# Fitting a helical minibinder to a bacterial transcriptional regulator

How do you grip a surface made largely of side chains that are comfortable in water? This site on a bacterial transcriptional regulator mixes arginines, glutamines, serines and glutamates with a few nonpolar patches. Any polar group that a binder covers gives up water and needs something in return.

The target sequence: MGALASPSDPNSSHPIPVPSPTAGPAAGAEAGADPSPELLVELSQFFRLLSEPARLQLLCLLKQGPLDVAALIEATGFSQSHISRQLGQLQRAGLVSCRREGVRMIYAADDELVHDLCALVQSRLKQRLEAQLRQLQAI

The starting binder, 80 residues long: LSKKARKQLREINEQFMDDLWAASQAFNKAKKEVADEYKAGLSEKDALAKFRAVQDKFEDGWDAIFDDYDRKVKAVYEND

Backbone model:
Amino acid sequence: MGALASPSDPNSSHPIPVPSPTAGPAAGAEAGADPSPELLVELSQFFRLLSEPARLQLLCLLKQGPLDVAALIEATGFSQSHISRQLGQLQRAGLVSCRREGVRMIYAADDELVHDLCALVQSRLKQRLEAQLRQLQAI
Amino acid sequence: LSKKARKQLREINEQFMDDLWAASQAFNKAKKEVADEYKAGLSEKDALAKFRAVQDKFEDGWDAIFDDYDRKVKAVYEND
């Protein structure tokens, strides 16, 4: 929650001031309790994007640092066409950006949003799964 | 694959990367224009609608680049 914590447009020139929750542990309610219907659509599309394992895999790789398409192909085993389509979807959503270096295109993830989201969700899912397994073993 | 076909494929791949980069630059420019309109007083509702249209145009252009690439690659193999 927070006035600025929402899926941000990674447009480096001018961030669009969208209603967003305060990022991080200093949680607080954004003014205006509920998101607008327009923002709810944007939130839904953002989470739908993240529901695809291939896109999550690319984001995890890019969290470690910028990579070109050749390096992403090598790391994932996906075809160039598949990776480039997934990168387009991530770029459309503002989760990655690209720059050109000679004949290579270098992709980078939004470190603040992507890093924090991945770390939180992974930690909580691991804890939940481990608790479920311990509960089954105790029976 | 012949030497000529391999050269044609390299040229097709270079153009493909150029096209993706150009699409990325156009996308970033269009997003900045919407952000500037919002700062200048465009309503949140209208700004989000314009931003959606920019995203959709980017996606359509991105897909068209792949269709063109696929067509050109197929033509090289068919003529070799």
């Amino acid at each position: 929650m927070g006035a600025l914590a929402s899926p941000s447009d990674p447009n480096s020139s001018h961030p669009i001031p969208v209603p967003s929750p305060t990022a991080g542990p200093a949680a607080g309610a954004e003014a205006g309790a509920d998101p607008s219907p327009e923002l709810l659509v944007e939130l839904s599309q953002f989470f739908r994007l993240l529901s695809e394992p291939a896109r999550l895999q690319l984001l995890c790789l890019l969290k470690q640092g910028p990579l070109d398409v050749a390096a992403l192909i090598e790391a994932t085993g996906f075809s160039q066409s598949h990776i480039s389509r997934q990168l387009g979807q991530l770029q459309r959503a503002g989760l990655v950006s690209c720059r050109r270096e000679g004949v290579r295109m270098i992709y980078a993830a939004d470190d603040e949003l992507v890093h924090d989201l991945c770390a939180l969700v992974q930690s909580r899912l691991k804890q939940r799964l481990e608790a479920q397994l311990r509960q089954l073993q105790a029976i | 694959l012949s030497k000529k076909a391999r050269k044609q494929l390299r040229e097709i791949n270079e153009q493909f990367m150029d096209d993706l980069w150009a699409a990325s630059q156009a996308f970033n420019k269009a997003k900045k224009e919407v952000a500037d309109e919002y700062k200048a007083g465009l309503s949140e509702k209208d700004a989000l609608a314009k931003f959606r249209a920019v995203q959709d145009k980017f996606e359509d252009g991105w897909d068209a680049i792949f269709d063109d690439y696929d067509r050109k690659v197929k033509a090289v193999y068919e003529n070799d």

All structures and binding changes here come from computation, not experiment. Each candidate carries replacements in the parent, the best binder so far, and only an improvement is carried forward.

## N13D, F16W and M17L

On the binder's first helix, N13 has no steady partner, F16 grazes target Q80, and M17 brushes target Q80, R100 and M105. This candidate is predicted to bind more avidly than the starting design, and becomes the parent.

W16 rests against target Q80 and S84, L17 meets target V103, and D13 stays free. Binder D67 also gains a salt bridge to target R85. Closer packing probably helps, though no single replacement can take the credit.

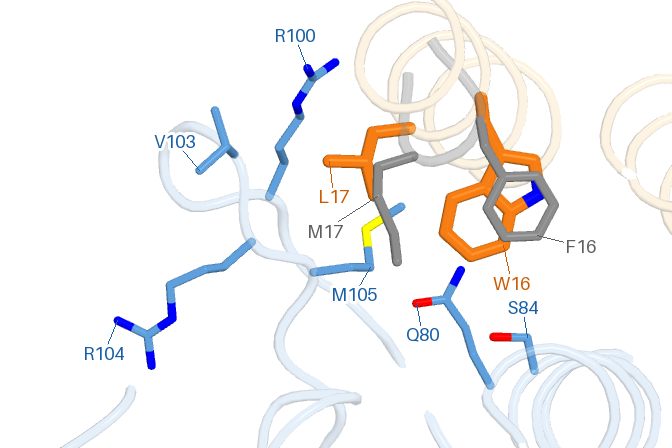
M17L and F16W near target Q80, S84 and V103, with old side chains gray, new ones orange and target residues blue. Only one of the repeated predictions is pictured each time, with dashes for its possible hydrogen bonds; the text goes by what most predictions agree on, which may be fewer bonds.

## F58L and E59A

On the second helix, F58 covers target G88, Q91 and R92, while E59 hydrogen-bonds to target Q89 and both packs and pairs with R92. As I read the prediction, these replacements are a large loss for binding.

No reliable binding arrangement emerges. Removing an aromatic ring and an acid together may leave target R92 poorly held.

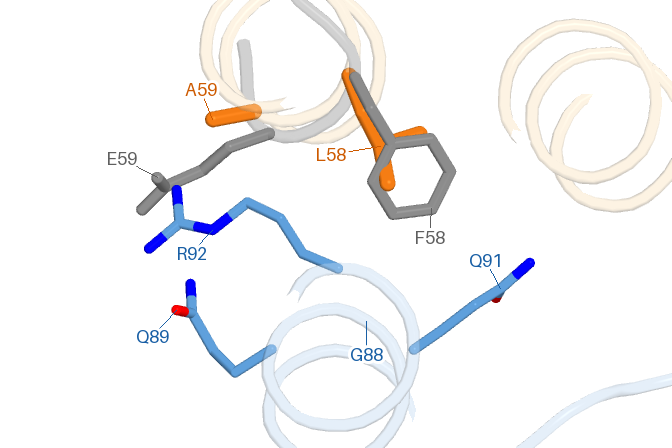
F58L and E59A beside target G88, Q89, Q91 and R92.

## L17D, F27W and F51Y

Binder L17, F27 and F51 lean on target V103, R92 and P17, respectively. The modelled interaction loses a great deal of strength against the parent.

The complex is too uncertain to read contacts from. A charge beside a nonpolar patch could be costly, but so could either enlarged ring.

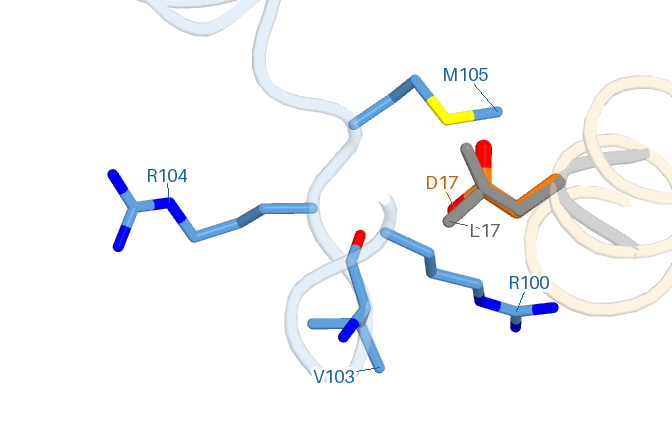
L17D laid onto the parent's pose, near target R100, V103 and M105.

## L17A and F27T

These replacements shrink L17, which touches target V103, and F27, which lies against target R92. The candidate is expected to bind far less avidly than the parent.

Again the binder cannot be placed with confidence. Trimming both side chains at once may take too much packing surface from the first helix.

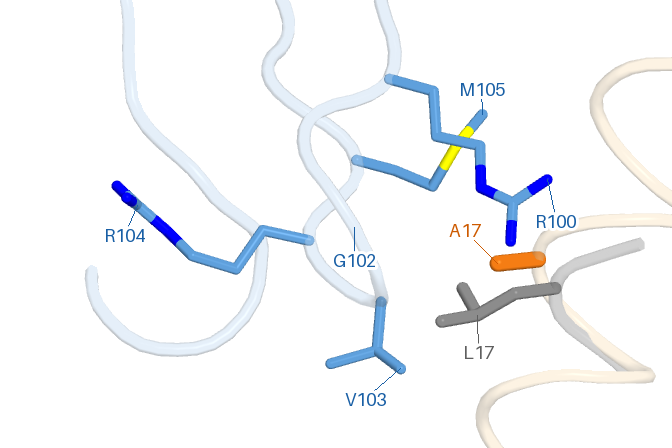
L17A beside target R100, V103 and M105.

## E44D and D70N

Both positions lie on the second helix, where E44 skims target V18 and D70 only just reaches target S81 and R85. By the computation, the pair is a loss for binding.

Neither new residue finds a lasting partner, the binder shifts, and its K45 leaves target E38. Losing negative charge near target R85 might matter, but such faint original contacts explain little.

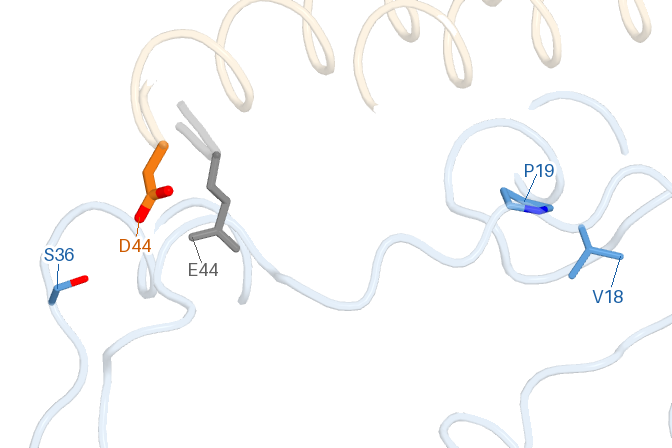
E44D near target V18, P19 and S36.

## S24N

S24, on the first helix, hydrogen-bonds to target Q91. With asparagine there, the predicted interaction loses strength against the parent.

N24 keeps that bond and adds contact with target C98. Elsewhere, binder W62 reaches target Q91 while binder K45 loses target E38. The larger side chain may disturb the wider fit, although the contacts give no clear explanation.

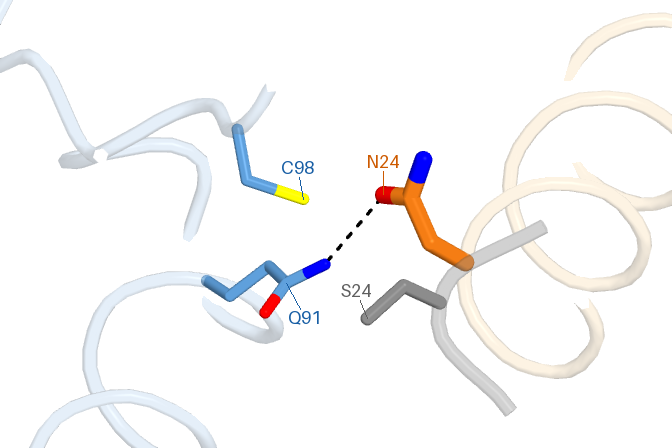
S24N beside target Q91 and C98.

## Q55G and Y77K

On the second helix, Q55 lies against target R92 and shares hydrogen bonds with it through backbone atoms, while Y77 has no steady target contact. This candidate is predicted to bind more avidly, and both replacements pass into the parent.

G55 hardly reaches target R92, and K77 stays unengaged. Binder D70 gains a hydrogen bond to target S81, while binder W16 and E59 lose packing on target S84 and R92, respectively. Perhaps the extra room lets the helix settle, but the contacts do not account for the gain, and glycine usually destabilizes helices.

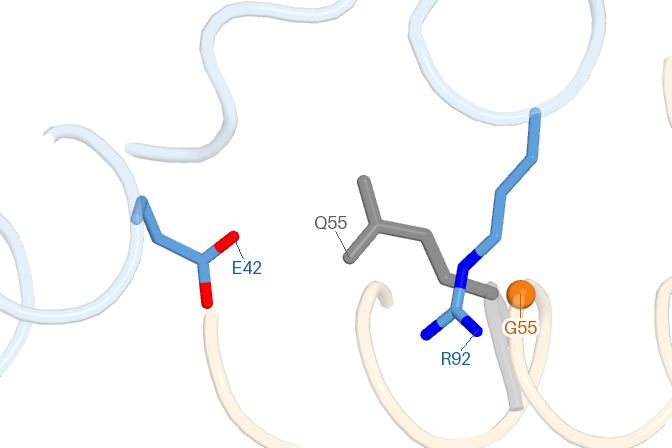
Q55G near target E42 and R92.

## S24T and E59T

Binder S24 hydrogen-bonds to target Q91, and E59 bonds to target Q89 while forming a salt bridge with R92. I read this prediction as a non-event for binding, so the parent stays.

The binder shifts, with T24 keeping target Q91 and touching C98, and T59 hydrogen-bonding to target R92. A neutral polar contact can apparently stand in for the salt bridge, at least in this pairing.

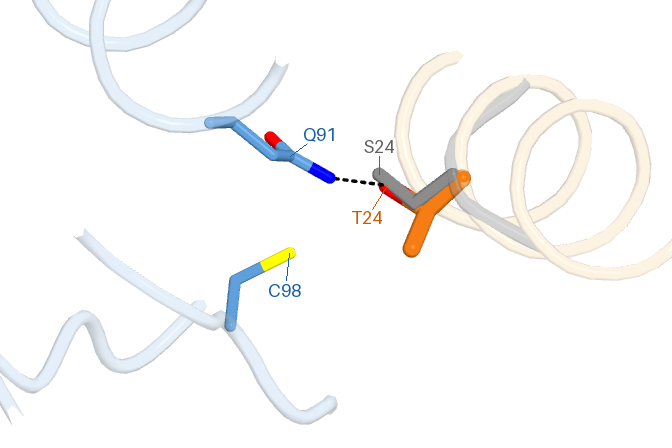
S24T beside target Q91 and C98.

## D18W and K45H

D18 on the first helix forms a salt bridge with target R100, and K45 on the second rests on target E38. The computed interaction is much weaker than the parent's.

W18 lies against target R100 but cannot balance its charge. H45 scarcely meets target E38, and binder D70 loses target S81. Lost charge complementarity at either position is a plausible cause.

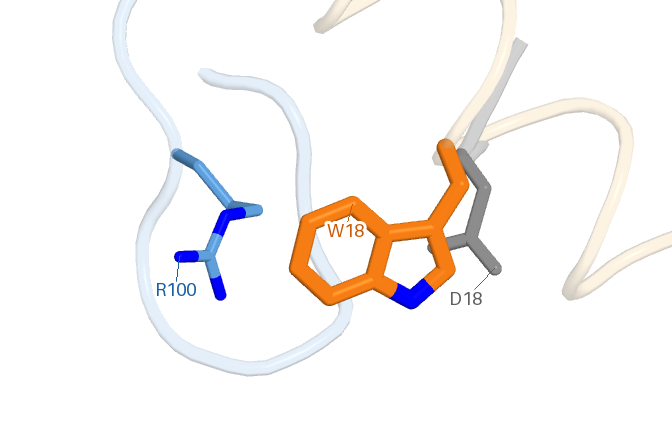
D18W beside target R100.

## L17W, F27Q and Y38I

Along the parent's first helix, L17 contacts target V103 and M105, F27 contacts target R92, and Y38 has no steady partner. The candidate is expected to bind far less avidly.

It docks differently. W17 meets target V69 and M105 and hydrogen-bonds to Y107, I38 touches target P17, and Q27 is unpartnered. The bulky indole may favor a poorer overall arrangement, a reminder that new contacts need not mean improvement.

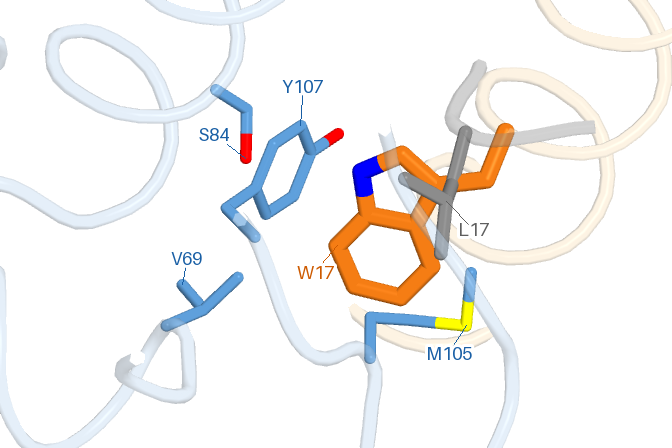
L17W near target V69, M105 and Y107, with the parent laid onto the new pose.

## L17Q and K32R

L17 sits on target V103 and M105, while K32, further along the same helix, makes no lasting contact. In the model, these replacements leave binding about where it was, and neither is kept.

Q17 only brushes the patch and R32 remains free. The binder shifts, and its R52 gains a backbone hydrogen bond to target R92, which may offset the looser packing. Leucine does not appear essential at 17.

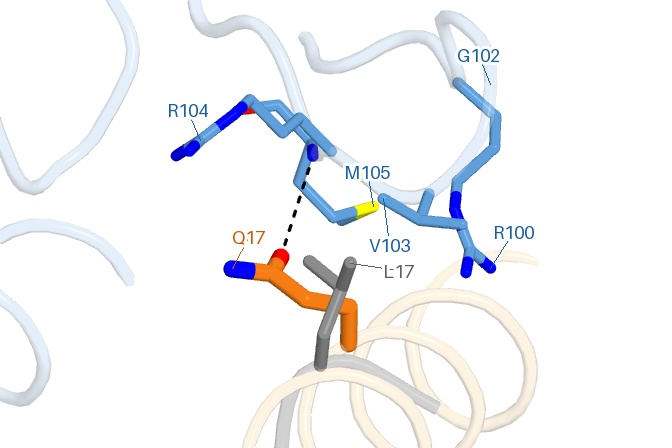
L17Q near target R100, V103, R104 and M105.

## R52D

R52, on the second helix, forms a salt bridge with target E42 and a hydrogen bond with target Q45. With the charge reversed, the predicted interaction loses strength.

D52 makes a salt bridge and a backbone hydrogen bond with target R92, but also sits close to target E42. Repulsion between the acids probably outweighs the new pairing.

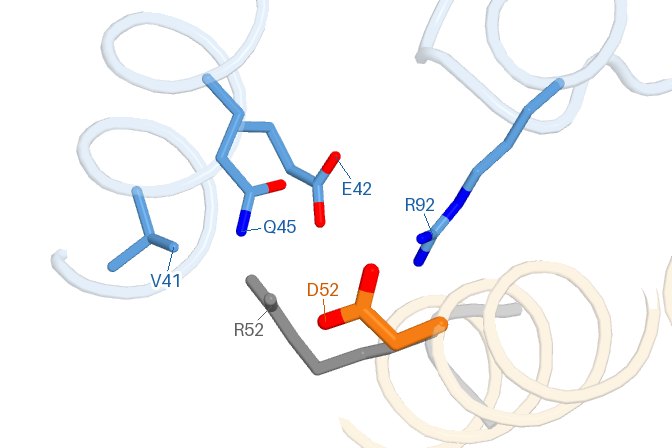
R52D among target V41, E42, Q45 and R92.

## D56L

One helical turn along, D56 pairs with the charge of target R92. The leucine candidate is predicted to bind less avidly than the parent.

L56 still touches that arginine, but the salt bridge is gone, as are the links from binder R52 and D70 to target E42 and S81. Nonpolar contact seems a poor substitute here.

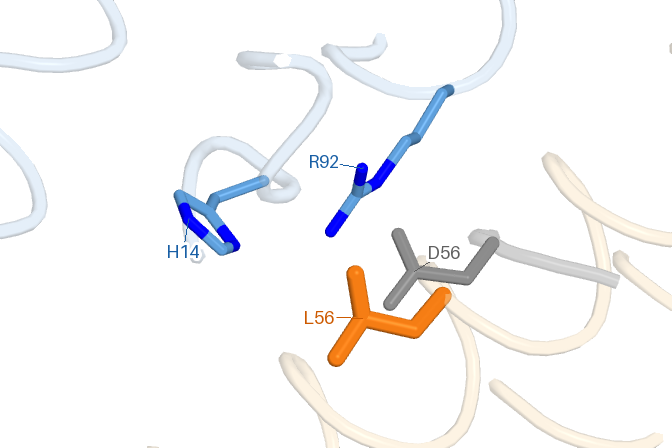
D56L near target H14 and R92.

## F66N

F66, on the second helix, lies across target S84 and R85. The prediction makes this replacement a large gain for binding, and it joins the parent.

N66 fits against target S81 and R85 and hydrogen-bonds to S84. Binder D13 now bonds to target Q80, and binder W16 meets target V69 and S84, though binder D63 loses its salt bridge to target R85. A small amide probably suits this polar patch better than a phenyl ring, and may let the first helix move closer.

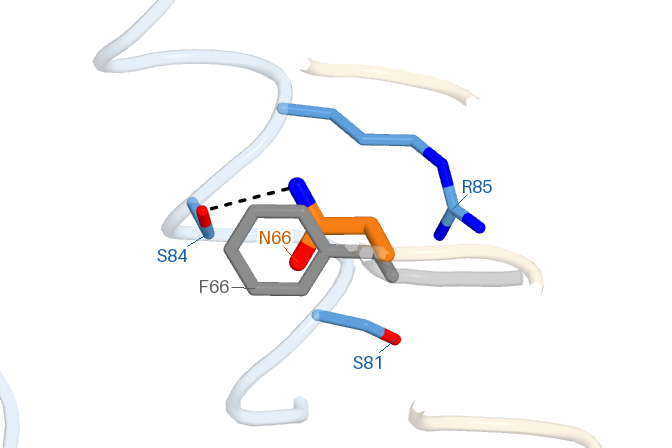
F66N beside target S81, S84 and R85.

## D13V and E59M

Binder D13 hydrogen-bonds to target Q80, while E59 engages target Q89 and the charge of R92. The modelled interaction falls far below the parent's in strength.

No dependable pose is found. Both replacements put nonpolar groups where polar partners were, a likely cost that cannot be divided between them.

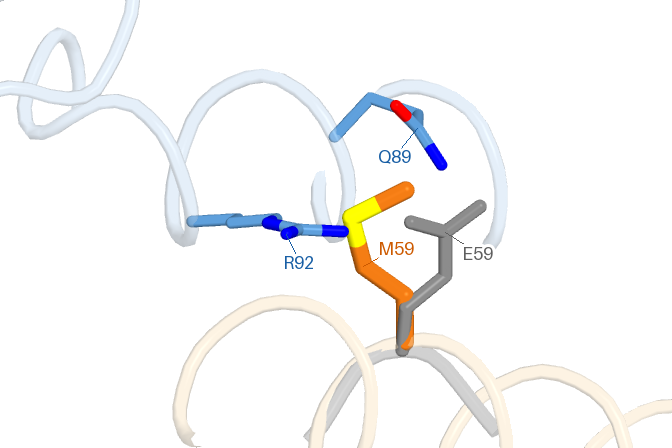
E59M laid onto the parent's pose, beside target Q89 and R92.

## K45R, L48E and F58H

Binder K45 and L48 both rest on target E38, and F58 covers target G88, Q91 and R92. On the computed evidence, this candidate binds far less avidly.

R45 disengages, E48 merely grazes target E38, and H58 keeps only target R92. The binder shifts, and its D13 and W16 lose contacts too. An acid beside an acid and a smaller, more polar ring are both reasonable suspects.

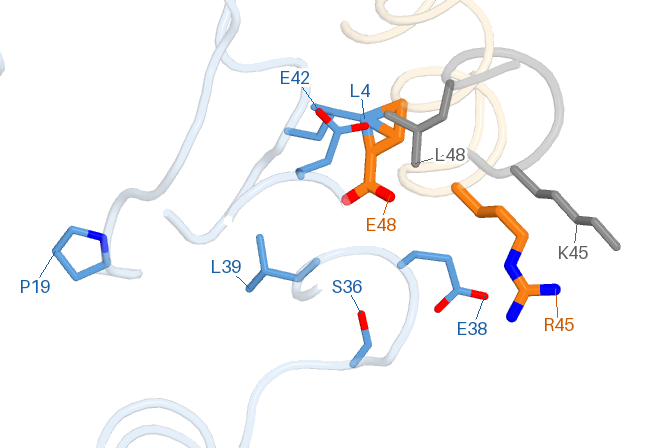
L48E and K45R near target E38, L39 and E42.

## F27Q and L48F

Binder F27 leans on target R92, and L48 on target E38. I take the predicted result as neutral for binding, so the parent is unchanged.

Q27 makes only glancing contact, but F48 spreads over target E38, L39 and E42. Binder K31 bonds to the backbone of target R92, and binder W62 reaches target Q91. These additions may compensate for the missing ring at 27.

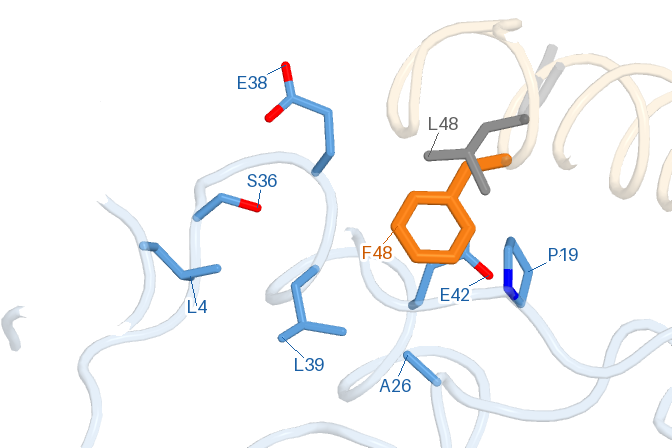
L48F beside target E38, L39 and E42.

## R52A

In this parent, R52 has a salt bridge to target E42 and a backbone hydrogen bond to target R92. With alanine, the computed interaction keeps roughly the parent's strength, and the replacement is not adopted.

The backbone bond survives without the long side chain, and the salt bridge appears to add little, as is common for pairs exposed to water.

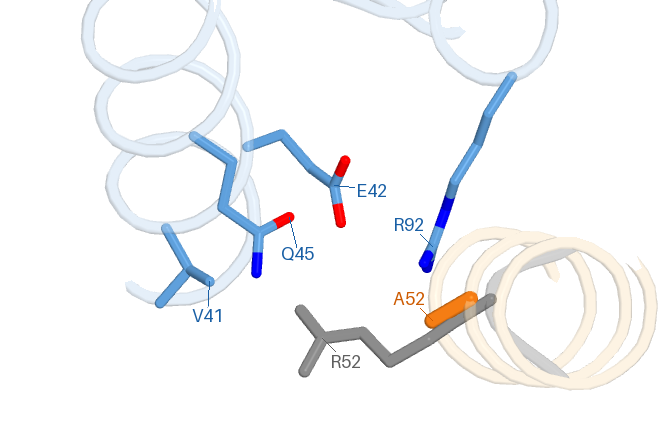
R52A near target E42, Q45 and R92.

## R52S

Serine replaces the same arginine, the partner of target E42 and R92. This candidate is expected to bind about as well as the parent, which stays.

The binder shifts but retains the backbone bond to target R92. Since alanine and serine are both tolerated, aspartate's earlier penalty probably came from adding negative charge.

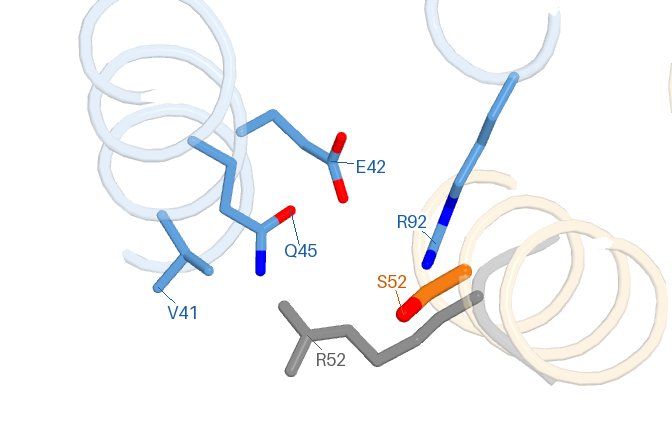
R52S near target E42, Q45 and R92.

## What this target wants from a binder

The best design is the F66N candidate, which also carries N13D, F16W, M17L, Q55G and Y77K. It is predicted to bind far better than the start, with a confidently modelled interface.

Its sequence: LSKKARKQLREIDEQWLDDLWAASQAFNKAKKEVADEYKAGLSEKDALAKFRAVGDKFEDGWDAINDDYDRKVKAVKEND

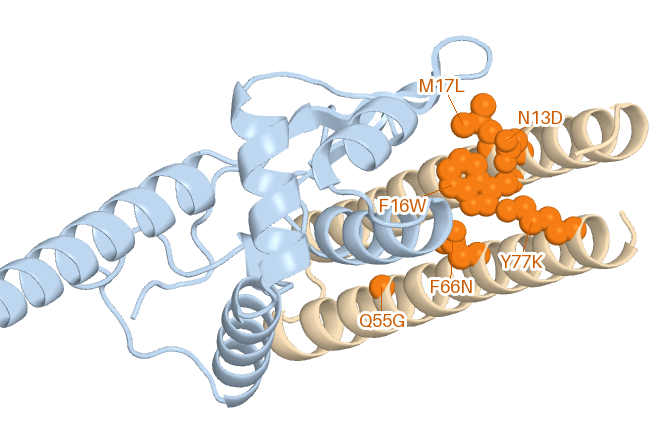
The final complex, with the target pale blue, the binder pale orange and side chains that differ from the start as orange spheres.

The predictions favor polar partners along the target helix from Q80 to R85. The clearest case is a small amide at binder position 66, accompanied by binder D13, D67, Y69 and D70. They also favor acids facing arginines: binder D56 at target R92 and, less cleanly isolated, binder D18 at target R100. Position 59 seems to prefer a hydrogen-bonding side chain, either glutamate or threonine.

Packing comes from binder W16, L17, W21, F27, F58 and W62, although W21 and W62 are untested. Both candidates that replace F58 fare badly, alongside other changes. Positions 17 and 27 each accept glutamine in some combinations, 24 suits serine or threonine, and 52 tolerates small neutral residues.

The predictions argue against an acid facing target E42 and possibly E38, against shrinking binder 17 and 27 together, and against trading the binder's paired acids for nonpolar bulk.